The target was a polymerase nucleotidyl transferase domain-containing protein from Methylobacterium, possibly a single domain of it, with the sequence: MTKPASVAELVPATGEYPALKTLLKRIEAVYAPEDVLLFGSRAKGTAGPDSDWDLLVVLPDDADERLLDPLLGYETQRGSGIYADVLCSFKSEFLADLGVANSRTRDIAGHAVRVFSR

The starting binder was a nanobody with the sequence: QVQLQESGGGLVQAGGSLRLSCAASGSISSLNAMGWYRQAPGKEREQVAGILGDGTTRYADSVKGRFTISRDNDTVYLQMNSLKPEDTAVYYCAADKYIVGLGADNFDYWGQGTQVTVSS

The site on the target comprised a helical face (P18, L20, K21, L24, K25 and E28), a strand (R114 to S117) and loop residues (A13, G15, E16, Y17 and R118). Residues are numbered sequentially along each chain, not by an antibody scheme. All structures and effects on binding described here came from computational prediction, and none was measured in a laboratory.

The starting nanobody met this site mainly through CDR3. Its D96, K97 and D108 formed salt bridges with the target's helix, Y98 lay against that helix and F116, and I99 and V100 paired their backbones with the target's V115 and Y17. Outside CDR3, the binder's N32, D54 and R58 reached the target's S117, A13 and E16, respectively. Each candidate was compared with the parent sequence, meaning the best design up to that point.

The first candidate combined R58Q in CDR2 with G101Y in CDR3. On this prediction, the pair would make binding much weaker. In the parent sequence, R58 formed a salt bridge with the target's E16, and G101 only grazed the target's G15 and E16. Glutamine removed the charge, while tyrosine placed a large ring where there had been no side chain. The candidate could not be placed reliably on the target, and the effects of the mutations could not be separated.

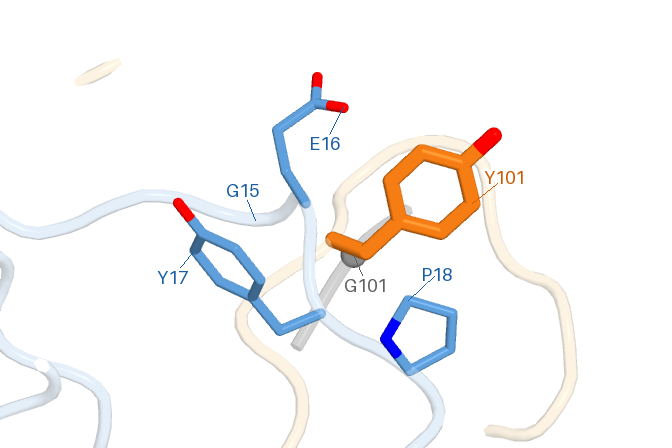
The G101Y mutation near target residues G15, E16, Y17 and P18, with the old side chain in gray, the new one in orange and the target's residues in blue. These views use one predicted model apiece and draw its polar contacts as dashes; the text counts only contacts that most of the models share.

N32V, in CDR1, left the predicted hold of the binder on the target much looser than that of the parent sequence. The asparagine had hydrogen-bonded to the backbone of the target's S117. Valine is similar in size but has no polar group to make that bond, which may explain why no credible complex emerged.

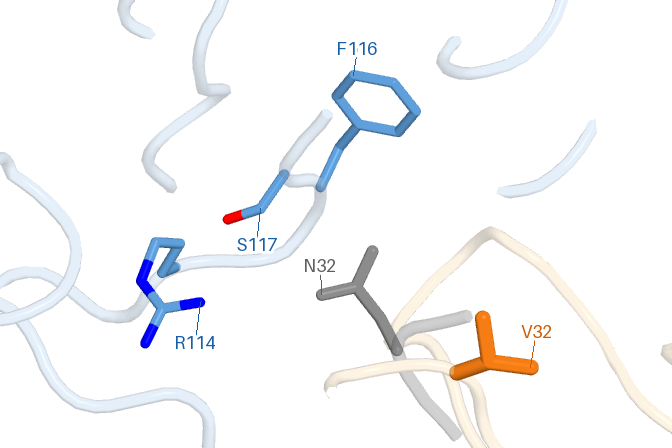
The N32V mutation beside target residues R114, F116 and S117.

The candidate carrying Y98I and G101Y was severely impaired in predicted binding. The binder's Y98 had rested against the target's K21, L24, K25 and F116 and hydrogen-bonded to E28. Isoleucine is hydrophobic but has neither the reach of the ring nor its hydroxyl. The binding geometry became uncertain, although the tyrosine at position 101 could equally have been responsible.

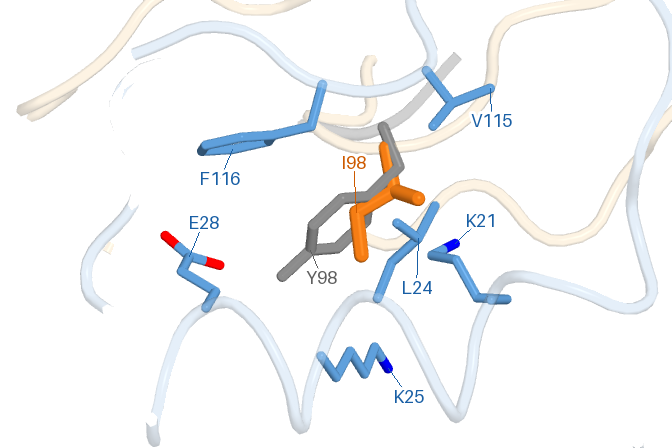
The Y98I mutation, laid onto the pose of the parent sequence, with target residues K21, L24, K25, E28, V115 and F116.

According to the prediction, L102V in CDR3 would weaken binding. Valine kept the backbone hydrogen bond that leucine had made to the target's E16, and the binder's I99 gained contact with the target's F116, so the contacts did not explain the decline. A shorter, β-branched residue may have supported the loop conformation less well.

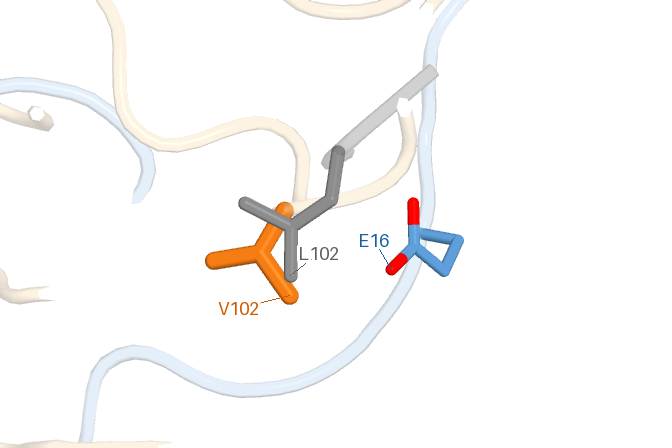
The L102V mutation next to the target's E16.

G101A loosened the modelled hold on the target sharply. The glycine had made only glancing contact with the target's G15 and E16, yet adding a methyl group left the binder without a well-defined placement. Either there was no room for a side chain, or the loop needed backbone angles that only glycine readily adopts. Both readings would also fit the earlier candidates containing G101Y.

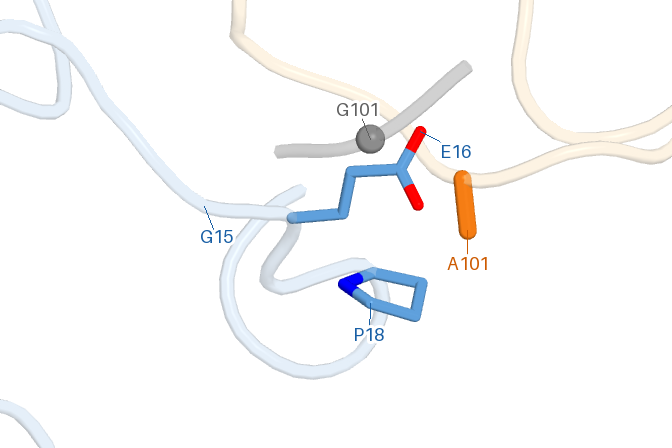
The G101A mutation near target residues G15, E16 and P18.

With Y98S and V100S together, predicted binding was greatly impaired. The binder's Y98 had covered part of the target's helix, while V100 had packed against the target's Y17 and shared a backbone hydrogen bond with it. Serine can still make backbone bonds but offers little nonpolar surface. The loss of packing was a plausible reason for the absence of a reliable complex, though neither mutation was tested alone.

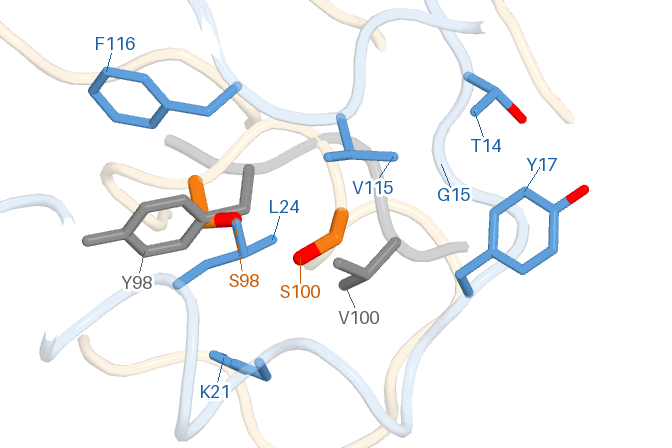
The V100S and Y98S mutations with target residues T14, G15, Y17, K21, L24, V115 and F116.

The computed effect of pairing D54K with Y98I was much weaker binding. In CDR2, a long cationic side chain replaced the aspartate that had rested on the target's A13. In CDR3, the ring that spanned the target's helix and F116 was again removed. No trustworthy arrangement was found, and the recurrence of Y98I cast suspicion on that mutation without isolating it.

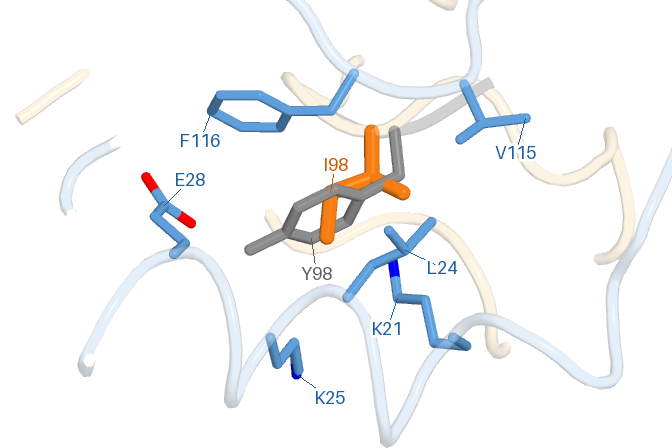
The Y98I mutation among target residues K21, L24, K25, E28, V115 and F116.

R58N left the expected hold on the target tighter than that of the parent sequence. The arginine had formed a salt bridge with the target's E16, whereas the asparagine made no persistent contact, so the contacts alone did not account for the gain. Exposed salt bridges often contribute little once desolvation and the ordering of a long side chain are paid for, and this may have been such a case. The result also suggested that lost charge was not what had harmed the first candidate. R58N was carried forward into the new parent sequence.

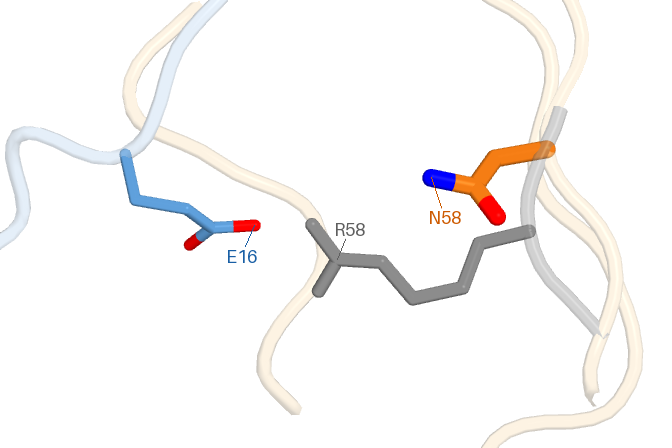
The R58N mutation and the target's E16.

The candidate that added D54G and L102W was improved in predicted binding. Glycine gave up the contact of D54 with the target's A13, and tryptophan retained the backbone hydrogen bond from position 102 to the target's E16. Neither residue gained a partner on the target. A bulky residue at 102 might have steadied CDR3, consistent with the decline seen for valine, or glycine might have relaxed CDR2, but the credit could not be assigned. Both mutations joined R58N in the parent sequence.

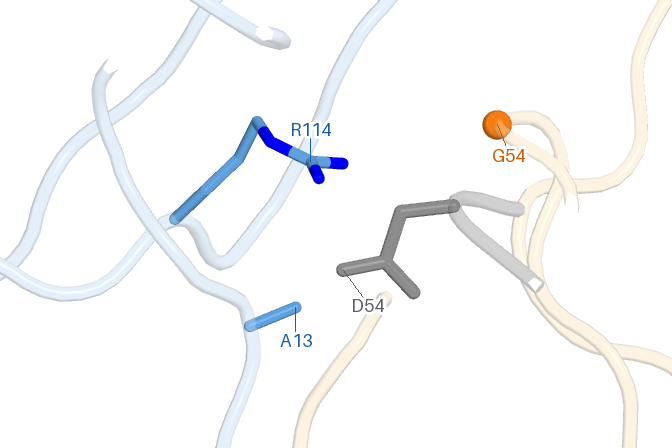
The D54G mutation near target residues A13 and R114.

On this prediction, I99L in CDR3 would weaken binding greatly. Isoleucine had packed against the target's A13 and V115. Leucine kept the packing and the backbone hydrogen bond with V115 but no longer reached A13. Elsewhere, the binder's N32 lost the packing on S117 that it showed in the parent sequence, and V100 gained contact with the target's P18. Since the residues are isomers, shape was the likely cause: β-branched isoleucine favors an extended backbone, and moving the branch may have shifted the binder along the strand.

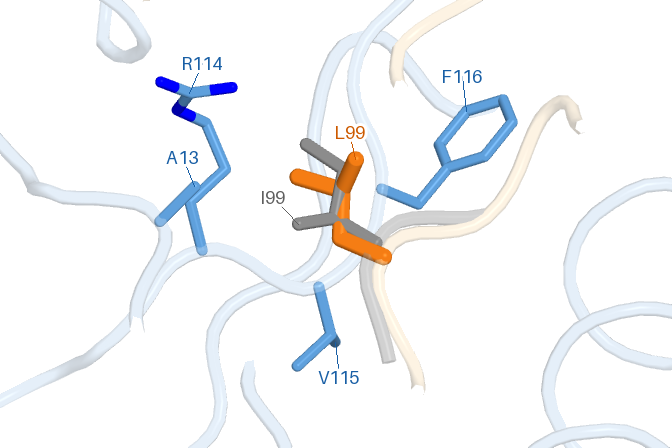
The I99L mutation with target residues A13, R114, V115 and F116.

Together, D96Q and G103H in CDR3 left the computed hold far looser than that of the parent sequence. The binder's D96 had formed a salt bridge with the target's K21, and G103 had just brushed E16. Neither new residue kept a stable contact with the target. Removing a negative charge beside K21 was one plausible cause, and disturbing the loop by replacing a glycine was another.

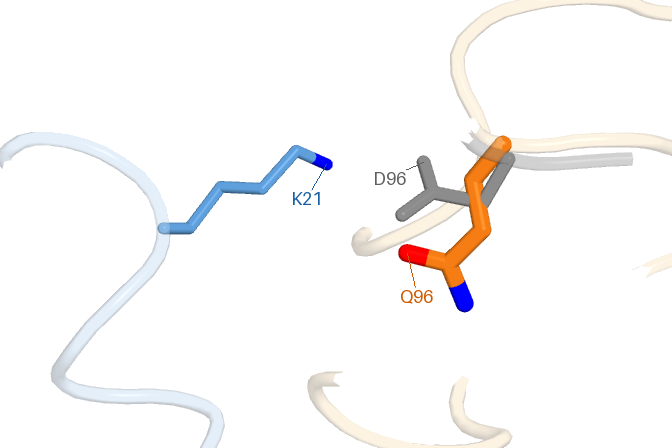
The D96Q mutation and the target's K21.

The candidate bearing N32G and Y98V was strongly impaired in modelled binding. Glycine removed the side chain that bonded to and lay against the target's S117. Valine was probably too short to cover the target's K21, L24, K25 and F116, and it could not replace the hydrogen bond to E28. With both positions altered, the complex was no longer predicted with confidence.

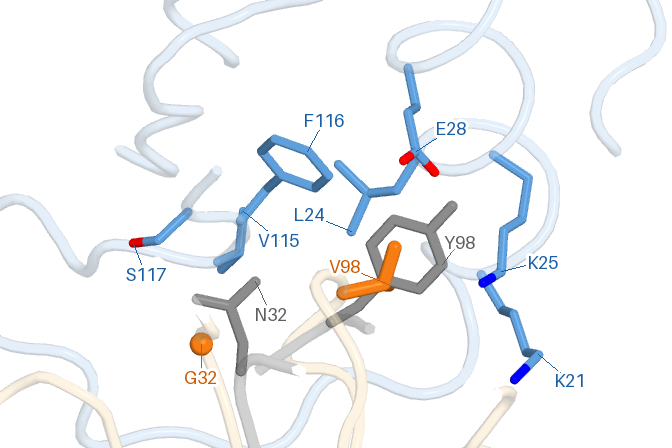
The Y98V and N32G mutations with target residues K21, L24, K25, E28, V115, F116 and S117.

N32D alone was predicted to make binding much weaker. The aspartate formed a salt bridge with the target's R114 but lost both the hydrogen bond and the packing at S117. Asparagine can donate a hydrogen bond to a backbone carbonyl, whereas aspartate, like valine and glycine, has no side-chain donor. A need for that donor would fit every substitution tried here, and the new charge pair evidently did not compensate.

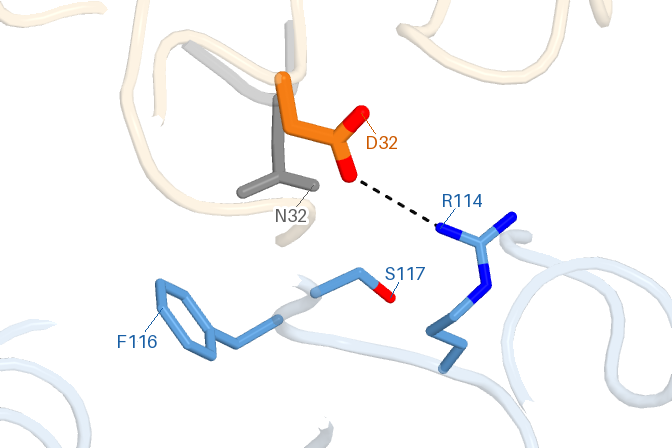
The N32D mutation beside target residues R114, F116 and S117.

Combining N32D with N106R also left the predicted hold much looser. In the parent sequence, N106 of CDR3 hydrogen-bonded to the target's E16 and, through its backbone, to K21. Arginine might pair with E16, but it would also bring positive charge close to K21. No dependable placement was obtained, and since N32D was already damaging alone, little could be concluded about the arginine.

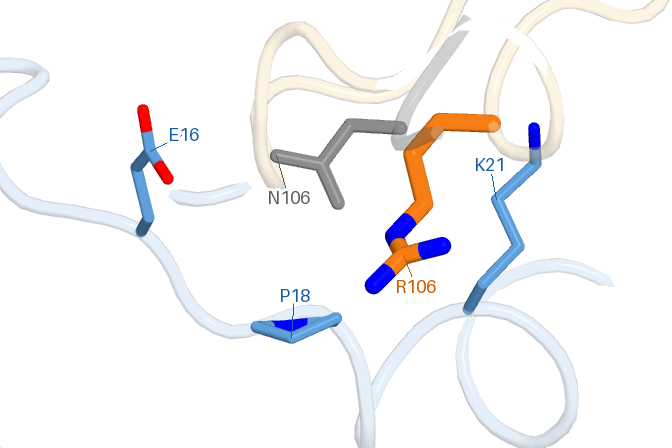
The N106R mutation near target residues E16, P18 and K21.

Computed binding was heavily impaired in the candidate with G101V and D108E. In CDR3, D108 had formed salt bridges with the target's K21 and K25, and glutamate preserved the charge on a longer side chain. Valine added bulk at position 101, beside the target's G15 and E16, where even alanine had not been tolerated. That may have sufficed to leave the complex unresolved, so the effect of D108E remained unknown.

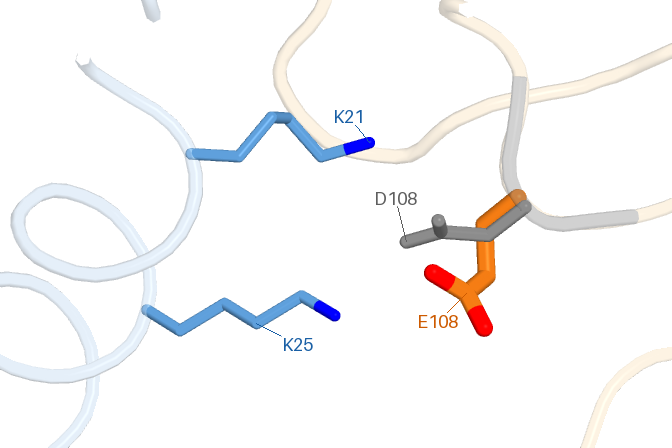
The D108E mutation, laid onto the pose of the parent sequence, with target residues K21 and K25.

The prediction for Y98E with V100A was far weaker binding. Glutamate might have attracted the target's K21 and K25, but it removed the aromatic surface facing L24 and F116 and brought a like charge near E28. Alanine trimmed the side chain that had packed against the target's Y17 and K21. The binder found no convincing position, in keeping with a need for nonpolar packing at one or both sites.

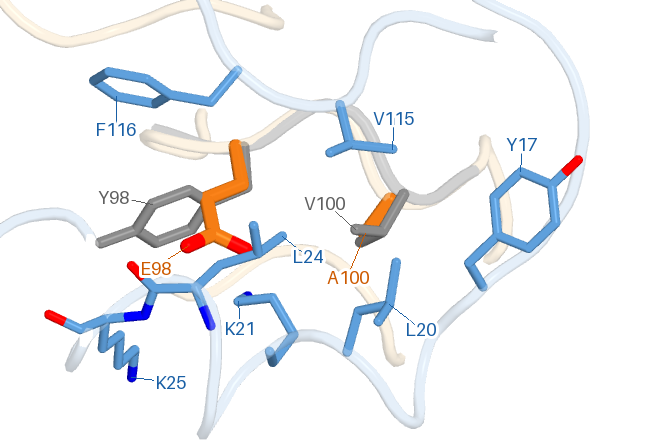
The Y98E and V100A mutations, laid onto the pose of the parent sequence, with target residues Y17, L20, K21, L24, K25, V115 and F116.

The best design overall carried D54G, R58N and L102W. It was predicted to bind far better than the starting nanobody, with a confidently modelled interface, and its sequence was: QVQLQESGGGLVQAGGSLRLSCAASGSISSLNAMGWYRQAPGKEREQVAGILGGGTTNYADSVKGRFTISRDNDTVYLQMNSLKPEDTAVYYCAADKYIVGWGADNFDYWGQGTQVTVSS

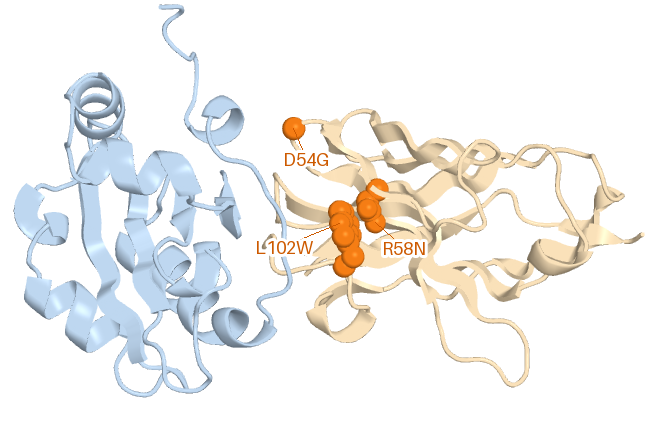
The final complex, with the target in pale blue, the binder in pale orange and the side chains that differ from the start as orange spheres.

Taken together, the predictions favored an interface carried by CDR3 and supported by the binder's N32, whose amide bonded to the backbone of the target's S117. They favored isoleucine at binder position 99, against the target's A13 and V115, and glycine at 101. An aromatic tyrosine at 98 and a nonpolar valine at 100 appeared to suit the target's helix, F116 and Y17, although these were only ever changed alongside another residue. The same caution applied to D96 and D108, which complemented the target's K21 and K25, and to N106, which bonded to E16. The binder's K97, paired with E28, was never varied.

The predicted gains came from shedding the peripheral CDR2 contacts with the target's E16 and A13, the latter together with a larger residue at binder position 102. The predictions argued against adding a side chain at 101, shortening the one at 102, exchanging I99 for leucine, or giving up the hydrogen bond from N32, even in return for a salt bridge.